# Shaping a nanobody against a STAS/SEC14 domain protein

Our target is a STAS/SEC14 domain-containing protein from Paraglaciecola: MIEHGSFELEITGNVLILRAFDSWNYQTASRWVEETKELASHLKSNPWLCICDLTQWELATPDIHYAVLDLNLWLDENNLRYLAIVHNSALQKAVLQKSHEVFRNVEVEYFSNLDEGYAWLESVSSSLDSKNSKASNHL

Our starting nanobody is: QVQLAESGGGLVQPGGSLRLSCSASGGFSGFNIVGWYRQAPGKQRELVASILITRRDGTNYADSVKGRFTISRDNVEKRVYLEMNNLKPEDTAVYYCNAINKSTRYWGQGTQVTVSS

Folding the sequences together gives this model.
């Protein structure tokens, strides 16, 4: 089955960075879930942060719903603390807000540009430094 | 395009040791994770160990190998190693190097490890 859309994942310090591109089908979303869990397994022993750059992302087909739910529940249970979402439209934001309703331990904030998302992560990262100084020098 | 090359597999008695090595064309600069998967006949491929390229303390191990296997990297020789100690018959499998850069997952061809008396 061929993937539609693409993504990039990168770890810098205790920050996981997603850049998403185009419209995703189920195959792309499934690979994203698997790789996100794999990368995050290296971060989860301590609180960590994530930024999702969705400025070049169109929405995905509805059949990814359970994959997204599975990942969000896993993230909530595996020490993700702050999630910055950089969206490109009110519709995209509204869909994501709905999917993020499952979070009990993750603080999610929404931004319309990437610089604001990174600035927010820097500001909240200082609140983690007193509890996990190993990660503070990467932001 | 990245090509991964494994070495170090072979036949060993229970309790023995092996060291697997993985290299990438052009080294591992720009990668997030390098690791090892294994697949025994009739079983699903499973993660054995992985290491973050960007941090020294970013290792992860399957529960079945904790305390016996050690993953490490050598930045000078641009290799990732899996040191396997106290090998057991259930460790018999084809071991695959696996590396993930920003956008792509790469697999090696695999190296056979057989633990048999």
């Amino acid at each position: 089955m061929i993937e539609h859309g693409s993504f990039e994942l990168e770890i810098t310090g205790n920050v996981l960075i997603l850049r998403a591109f185009d419209s995703w089908n189920y195959q792309t979303a499934s690979r994203w879930v698997e790789e996100t869990k794999e990368l995050a397994s290296h971060l989860k022993s301590n609180p960590w942060l994530c930024i999702c750059d969705l400025t070049q992302w169109e929405l995905a087909t509805p059949d990814i719903h359970y994959a997204v739910l599975d990942l969000n529940l896993w993230l909530d249970e595996n020490n993700l603390r702050y999630l910055a979402i950089v969206h490109n439209s009110a519709l995209q934001k509204a869909v994501l807000q709905k999917s993020h309703e499952v979070f009990r331990n993750v603080e999610v904030e929404y931004f319309s540009n990437l610089d604001e998302g990174y600035a927010w992560l820097e500001s909240v990262s200082s609140s983690l430094d007193s509890k996990n100084s190993k990660a503070s020098n990467h932001l | 395009q990245v090509q991964l090359a494994e070495s170090g597999g072979g036949l060993v008695q229970p309790g023995g040791s092996l060291r697997l090595s993985c290299s990438a064309s052009g080294g591992f600069s720009g990668f997030n994770i390098v690791g090892w998967y294994r697949q025994a006949p009739g079983k699903q491929r499973e993660l054995v160990a992985s290491i973050l390229i960007t941090r020294r303390d970013g290792t992860n191990y399957a529960d079945s190998v904790k305390g016996r296997f050690t993953i490490s990297r050598d930045n000078v020789e641009k290799r990732v190693y899996l040191e396997m100690n106290n090998l057991k018959p259930e460790d018999t499998a084809v071991y695959y190097c696996n590396a993930i850069n920003k956008s792509t997952r790469y697999w090696g061809q695999g190296t056979q490890v057989t633990v048999s008396s």

The site combines a target strand, F7 to I11, with a helical face carrying E35, E38, L39, S41 and H42. Along the strand, the binder's N32 and K102 hydrogen-bond to the target backbone. Binder I33 rests on the helix, Y37 and R105 engage target E38, and binder S50, L52, G58 and N60 surround target H42.

Numbering runs sequentially along each chain, with no antibody scheme. All structures and outcomes here are computed, so experiments might tell a different story.

## Round 1

We begin with T59S+K102H, which badly underperforms the starting design in silico. Binder T59 only grazes target H42, but K102, in CDR3, lies against target E8 and forms a salt bridge with E10. A mostly neutral histidine may suit these acids poorly, though the variant has no reliable pose and either mutation could be responsible.

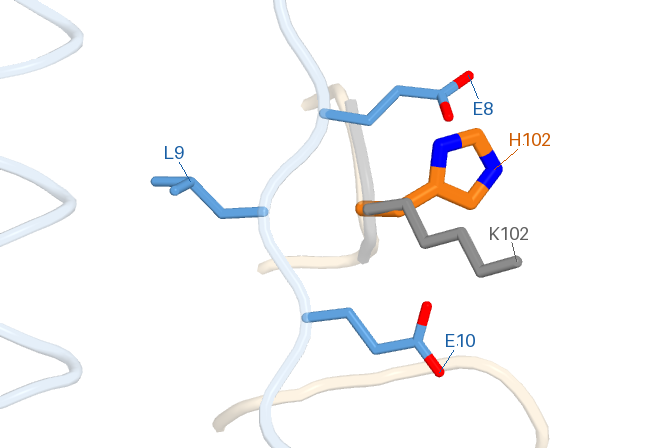
K102H beside target E8, L9 and E10, with the old side chain gray, the new one orange and target residues blue. Only one of the repeated predictions is pictured each time, with dashes for its possible hydrogen bonds; only those that persist from model to model count as bonds in the text.

## Round 2

I100L makes the nanobody more likely to bind, by the model. In CDR3, isoleucine only brushes target E35, E38 and L39, whereas leucine settles against E35. Branching farther from the backbone may help it reach the helix. Binder K102 loses its salt bridge to target E10, but also its proximity to the positive R19. We keep L100.

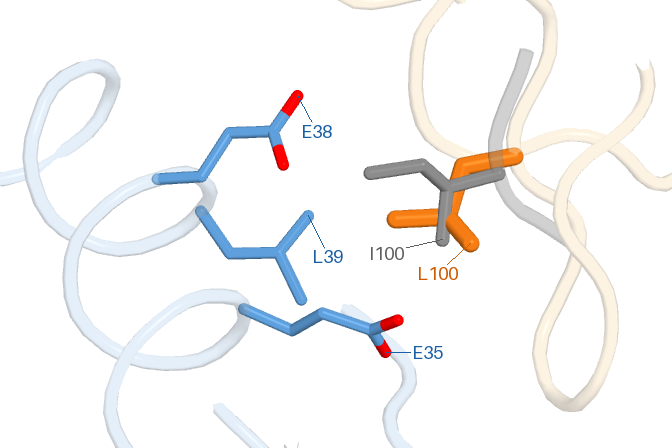
I100L with target E35, E38 and L39.

## Round 3

With L52K+L100K, predicted binding falls far below the best design so far. Binder L52 lay against target I11 and H42, and L100 against target E35. The variant cannot be placed with confidence. Burying charges where leucines fitted is plausibly costly, even beside a glutamate.

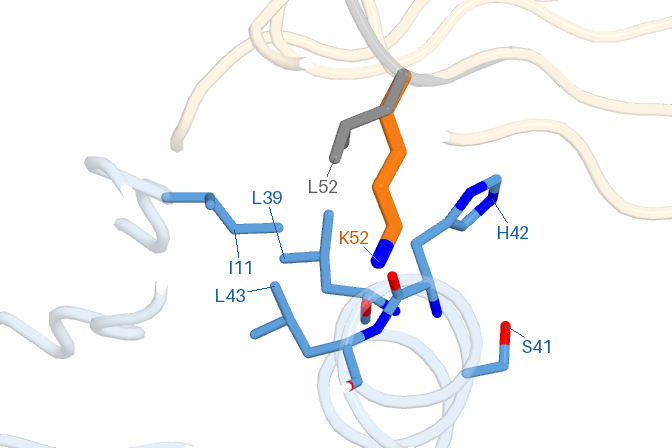
L52K laid onto the earlier pose, near target I11, L39 and H42.

## Round 4

Next is I33F+N101G+K102Q, and it underperforms in silico. Phenylalanine keeps isoleucine's helix contacts, and binder position 101 stays marginal. Q102 preserves the backbone hydrogen bond to target L9 but loses the packing and salt bridge that lysine now makes with target E8. That loss may matter, though we cannot separate the mutations.

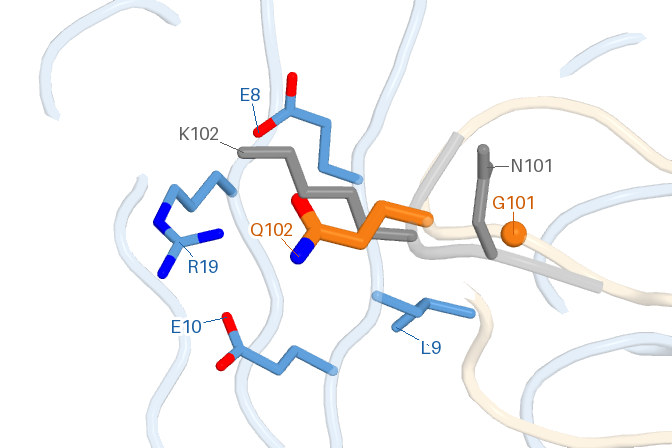
K102Q and N101G with target E8, L9, E10 and R19.

## Round 5

By the model, S103W is less likely to bind. This CDR3 serine hardly meets the target, while tryptophan presses against target E8 and hydrogen-bonds to it. Binder K102 also regains its salt bridge to target E10, while binder R55 loses contact with target G13. These contacts do not readily explain the decline.

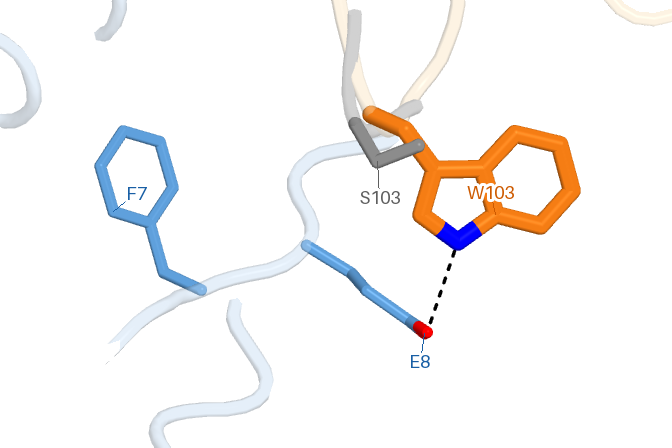
S103W beside target F7 and E8.

## Round 6

N32S+S50F+R105Y underperforms by a wide margin in silico, leaving no dependable pose. Each replaced residue had a polar partner on the target: the L9 and I11 backbone for N32, H42 for S50, and E38 for R105. Shortening the first, removing the second's hydroxyl or neutralizing the third could each do harm.

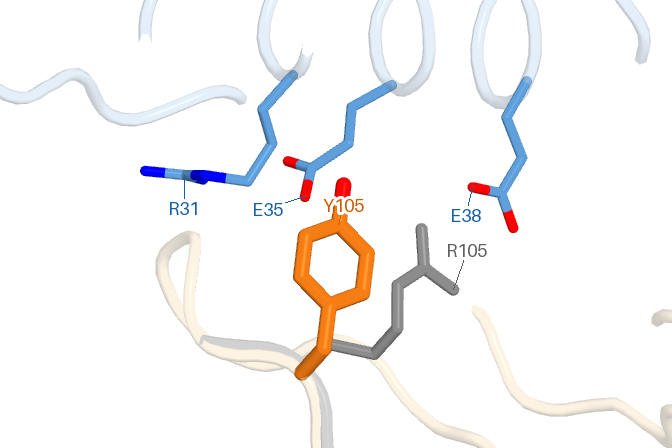
R105Y laid onto the earlier pose, with target R31, E35 and E38.

## Round 7

The model rates N32D+S103G far less likely to bind and finds no convincing placement. Binder S103 was peripheral, but N32, in CDR1, was hydrogen-bonded to the target strand. Aspartate lacks asparagine's side-chain donor, a plausible cause, although glycine might also loosen CDR3.

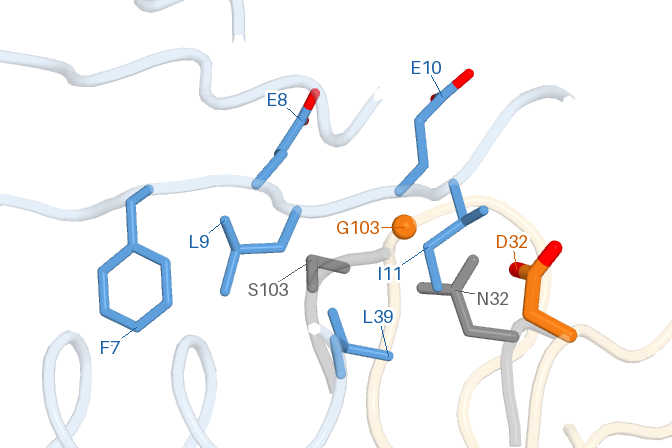
N32D and S103G with target F7 to I11 and L39.

## Round 8

Now take I51K+T59V+L100W, which strongly underperforms in silico. Binder I51 and T59 only skimmed target H42, while L100 fitted against target E35. Tryptophan may be too large there, or lysine may disturb CDR2. Without a trustworthy pose, both remain guesses.

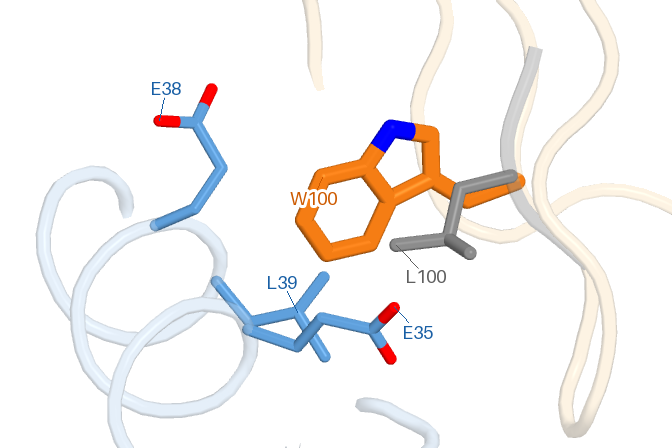
L100W with target E35, E38 and L39.

## Round 9

T54P+R55S+G58S outperforms the best design so far in silico. Within CDR2, G58 had been only just touching target H42. Serine now rests against that histidine and hydrogen-bonds to its backbone and side chain. Binder P54 stays peripheral, S55 gives up arginine's contact with target G13, and binder N32 loses its bond to target I11. The new hydroxyl may outweigh those losses, but the credit belongs to the set, and we carry all three forward.

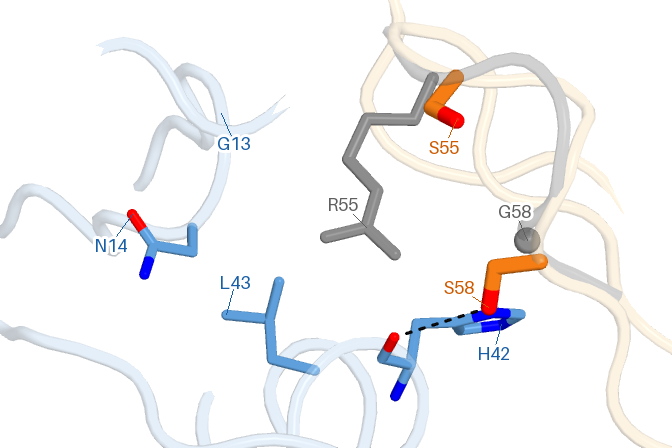
G58S and R55S with target G13, N14, H42 and L43.

## Round 10

I33Y+D57Y is much less likely to bind, by the model. Y33 still meets target E38, L39 and H42, and binder position 57 has no lasting contact either way. Despite some gains elsewhere, binder N60 loses hydrogen bonds to target S41 and H42, and binder N32 comes away from target L39. Perhaps the larger ring at 33 displaces its neighbors.

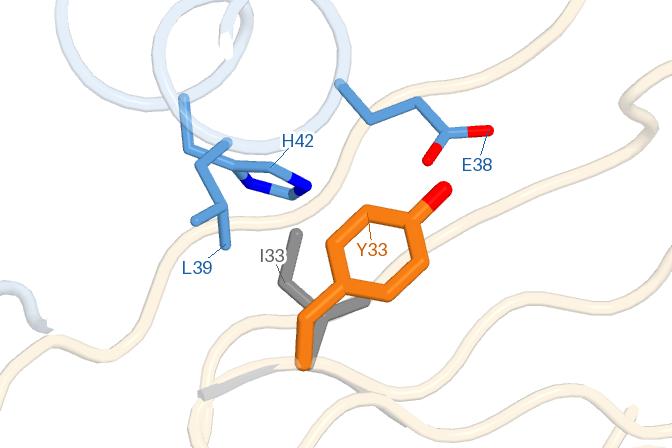
I33Y against target E38, L39 and H42.

## Round 11

For N32S+L100V, we see severe underperformance in silico and no settled pose. N32 had linked target L9 and L39, while L100 reached target E35. Both replacements are shorter, so either may fall short of its partners.

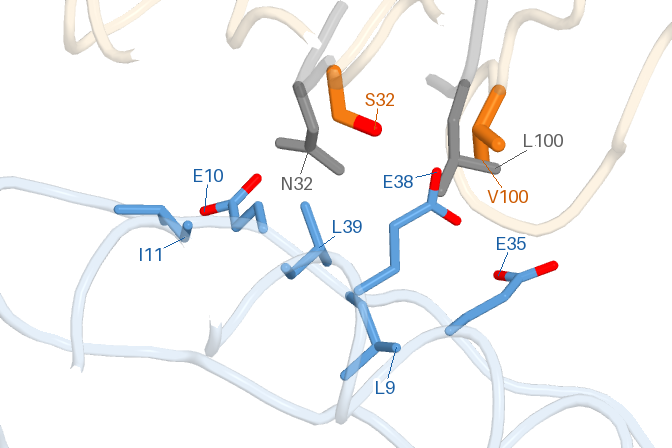
N32S and L100V with target L9 to I11, E35, E38 and L39.

## Round 12

I33L+R56P raises the modelled likelihood of binding. Leucine touches the same target residues as isoleucine, E38, L39 and H42, and binder position 56 still has no stable contact. Nearby, binder N32 recovers its hydrogen bond to the backbone of target I11, and binder L52 leans on I11 again. Leucine may seat better, or proline may steady CDR2. Both mutations stay.

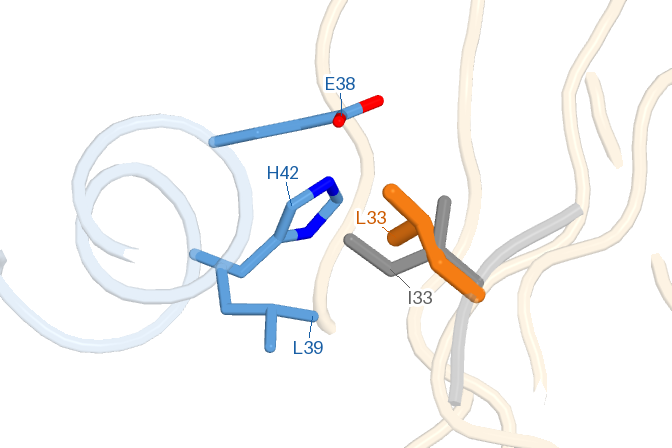
I33L against target E38, L39 and H42.

## Round 13

P54T+L100I restores two starting residues and underperforms in silico. I100 still contacts target E35, while T54 loses proline's faint touch on target I11. Binder N32 and S58 lose their bonds to the target backbone at I11 and H42, respectively. These may matter more than the contacts that binder N60 and K102 gain.

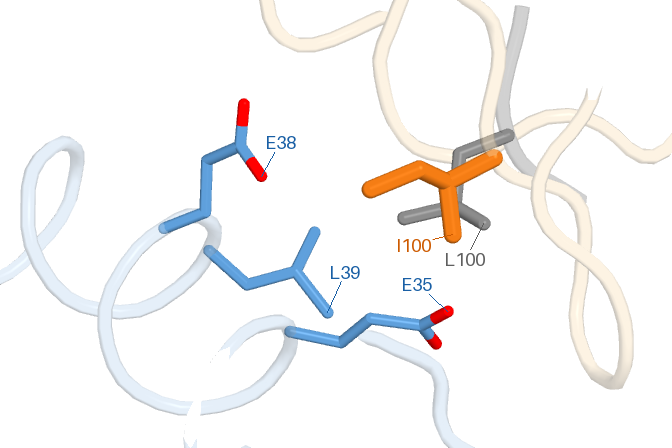
L100I with target E35, E38 and L39.

## Round 14

With L33P+S58A+T59S, binding becomes far less likely, by the model, and the pose is uncertain. L33 sat on the target helix, and proline could distort CDR1 there. Alanine removes the hydroxyl that S58 offered target H42. Binder T59 made little contact, but we cannot rule out a contribution.

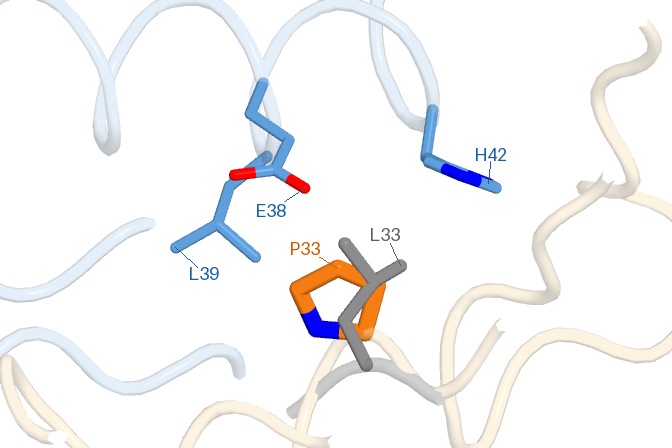
L33P laid onto the earlier pose, with target E38, L39 and H42.

## Round 15

N32D alone underperforms sharply in silico. Asparagine hydrogen-bonds to the backbone of target L9 and I11 and lies against L39. Aspartate merely grazes the site, and binder N60 also loses its bond to target H42. The two side chains are nearly the same size, so the likely problem is chemical: a donor disappears, and a negative charge arrives near target E10.

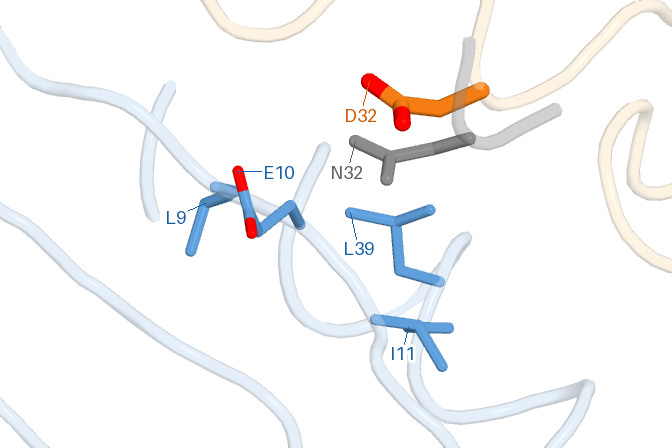
N32D with target L9, E10, I11 and L39.

## Round 16

By the model, L33I+I51R+N101K is far less likely to bind, and no clear pose emerges. Earlier designs accommodated I33 on the target helix, so suspicion falls on the new charges. Binder I51 and N101 scarcely touched target H42 and L9, respectively, but may support the shapes of their loops.

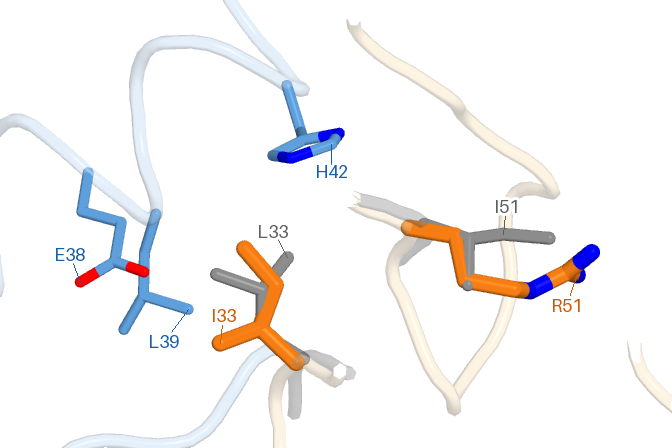
L33I and I51R near target E38, L39 and H42.

## Round 17

K102R performs about the same in silico as the best design so far. Arginine keeps the packing against target E8 and the backbone bond to L9. It adds a salt bridge to target E10 but approaches the positive R19, so attraction and repulsion may cancel. We retain K102.

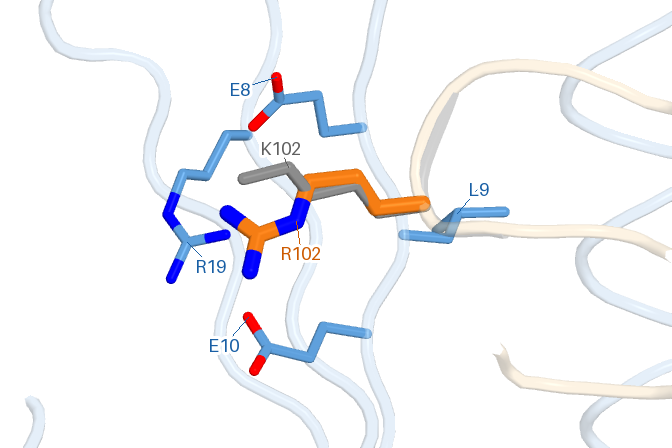
K102R with target E8, L9, E10 and R19.

## What this target wants

The best design overall carries I33L+T54P+R55S+R56P+G58S+I100L. It far outperforms the start in silico, with a confidently predicted interface.

Here is its sequence: QVQLAESGGGLVQPGGSLRLSCSASGGFSGFNLVGWYRQAPGKQRELVASILIPSPDSTNYADSVKGRFTISRDNVEKRVYLEMNNLKPEDTAVYYCNALNKSTRYWGQGTQVTVSS

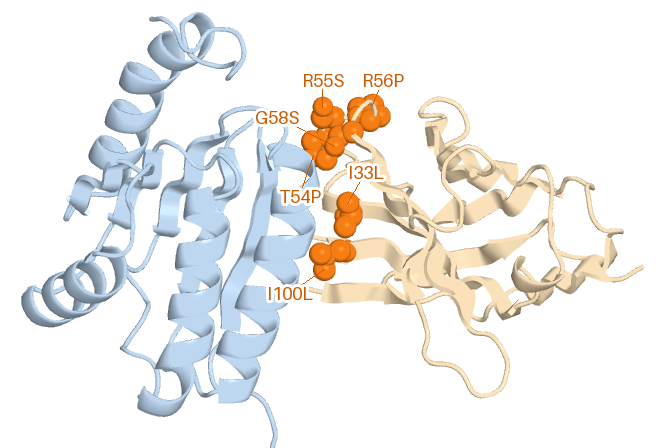
The final complex, with the target pale blue, the binder pale orange and side chains that differ from the start as orange spheres.

Along the target strand, the predictions favor backbone recognition: a neutral amide at binder position 32, and a backbone bond from position 102, where lysine and arginine serve about equally. On the helix, they favor medium-sized hydrophobic side chains, with leucines at binder positions 33, 52 and 100. The favored design also surrounds target H42 with the small polar side chains of binder S50, S58 and N60, and meets target E38 with binder Y37 and R105.

The predictions disfavor aspartate at binder position 32 and tryptophan at 103. With less certainty, because the mutations came in combinations, they also disfavor serine at 32, aromatics or proline at 33, positive charges at 51 or 52, and lysine, valine or tryptophan at 100. Overall, they favor a close fit that preserves hydrogen bonds to the target backbone over added bulk or extra salt bridges.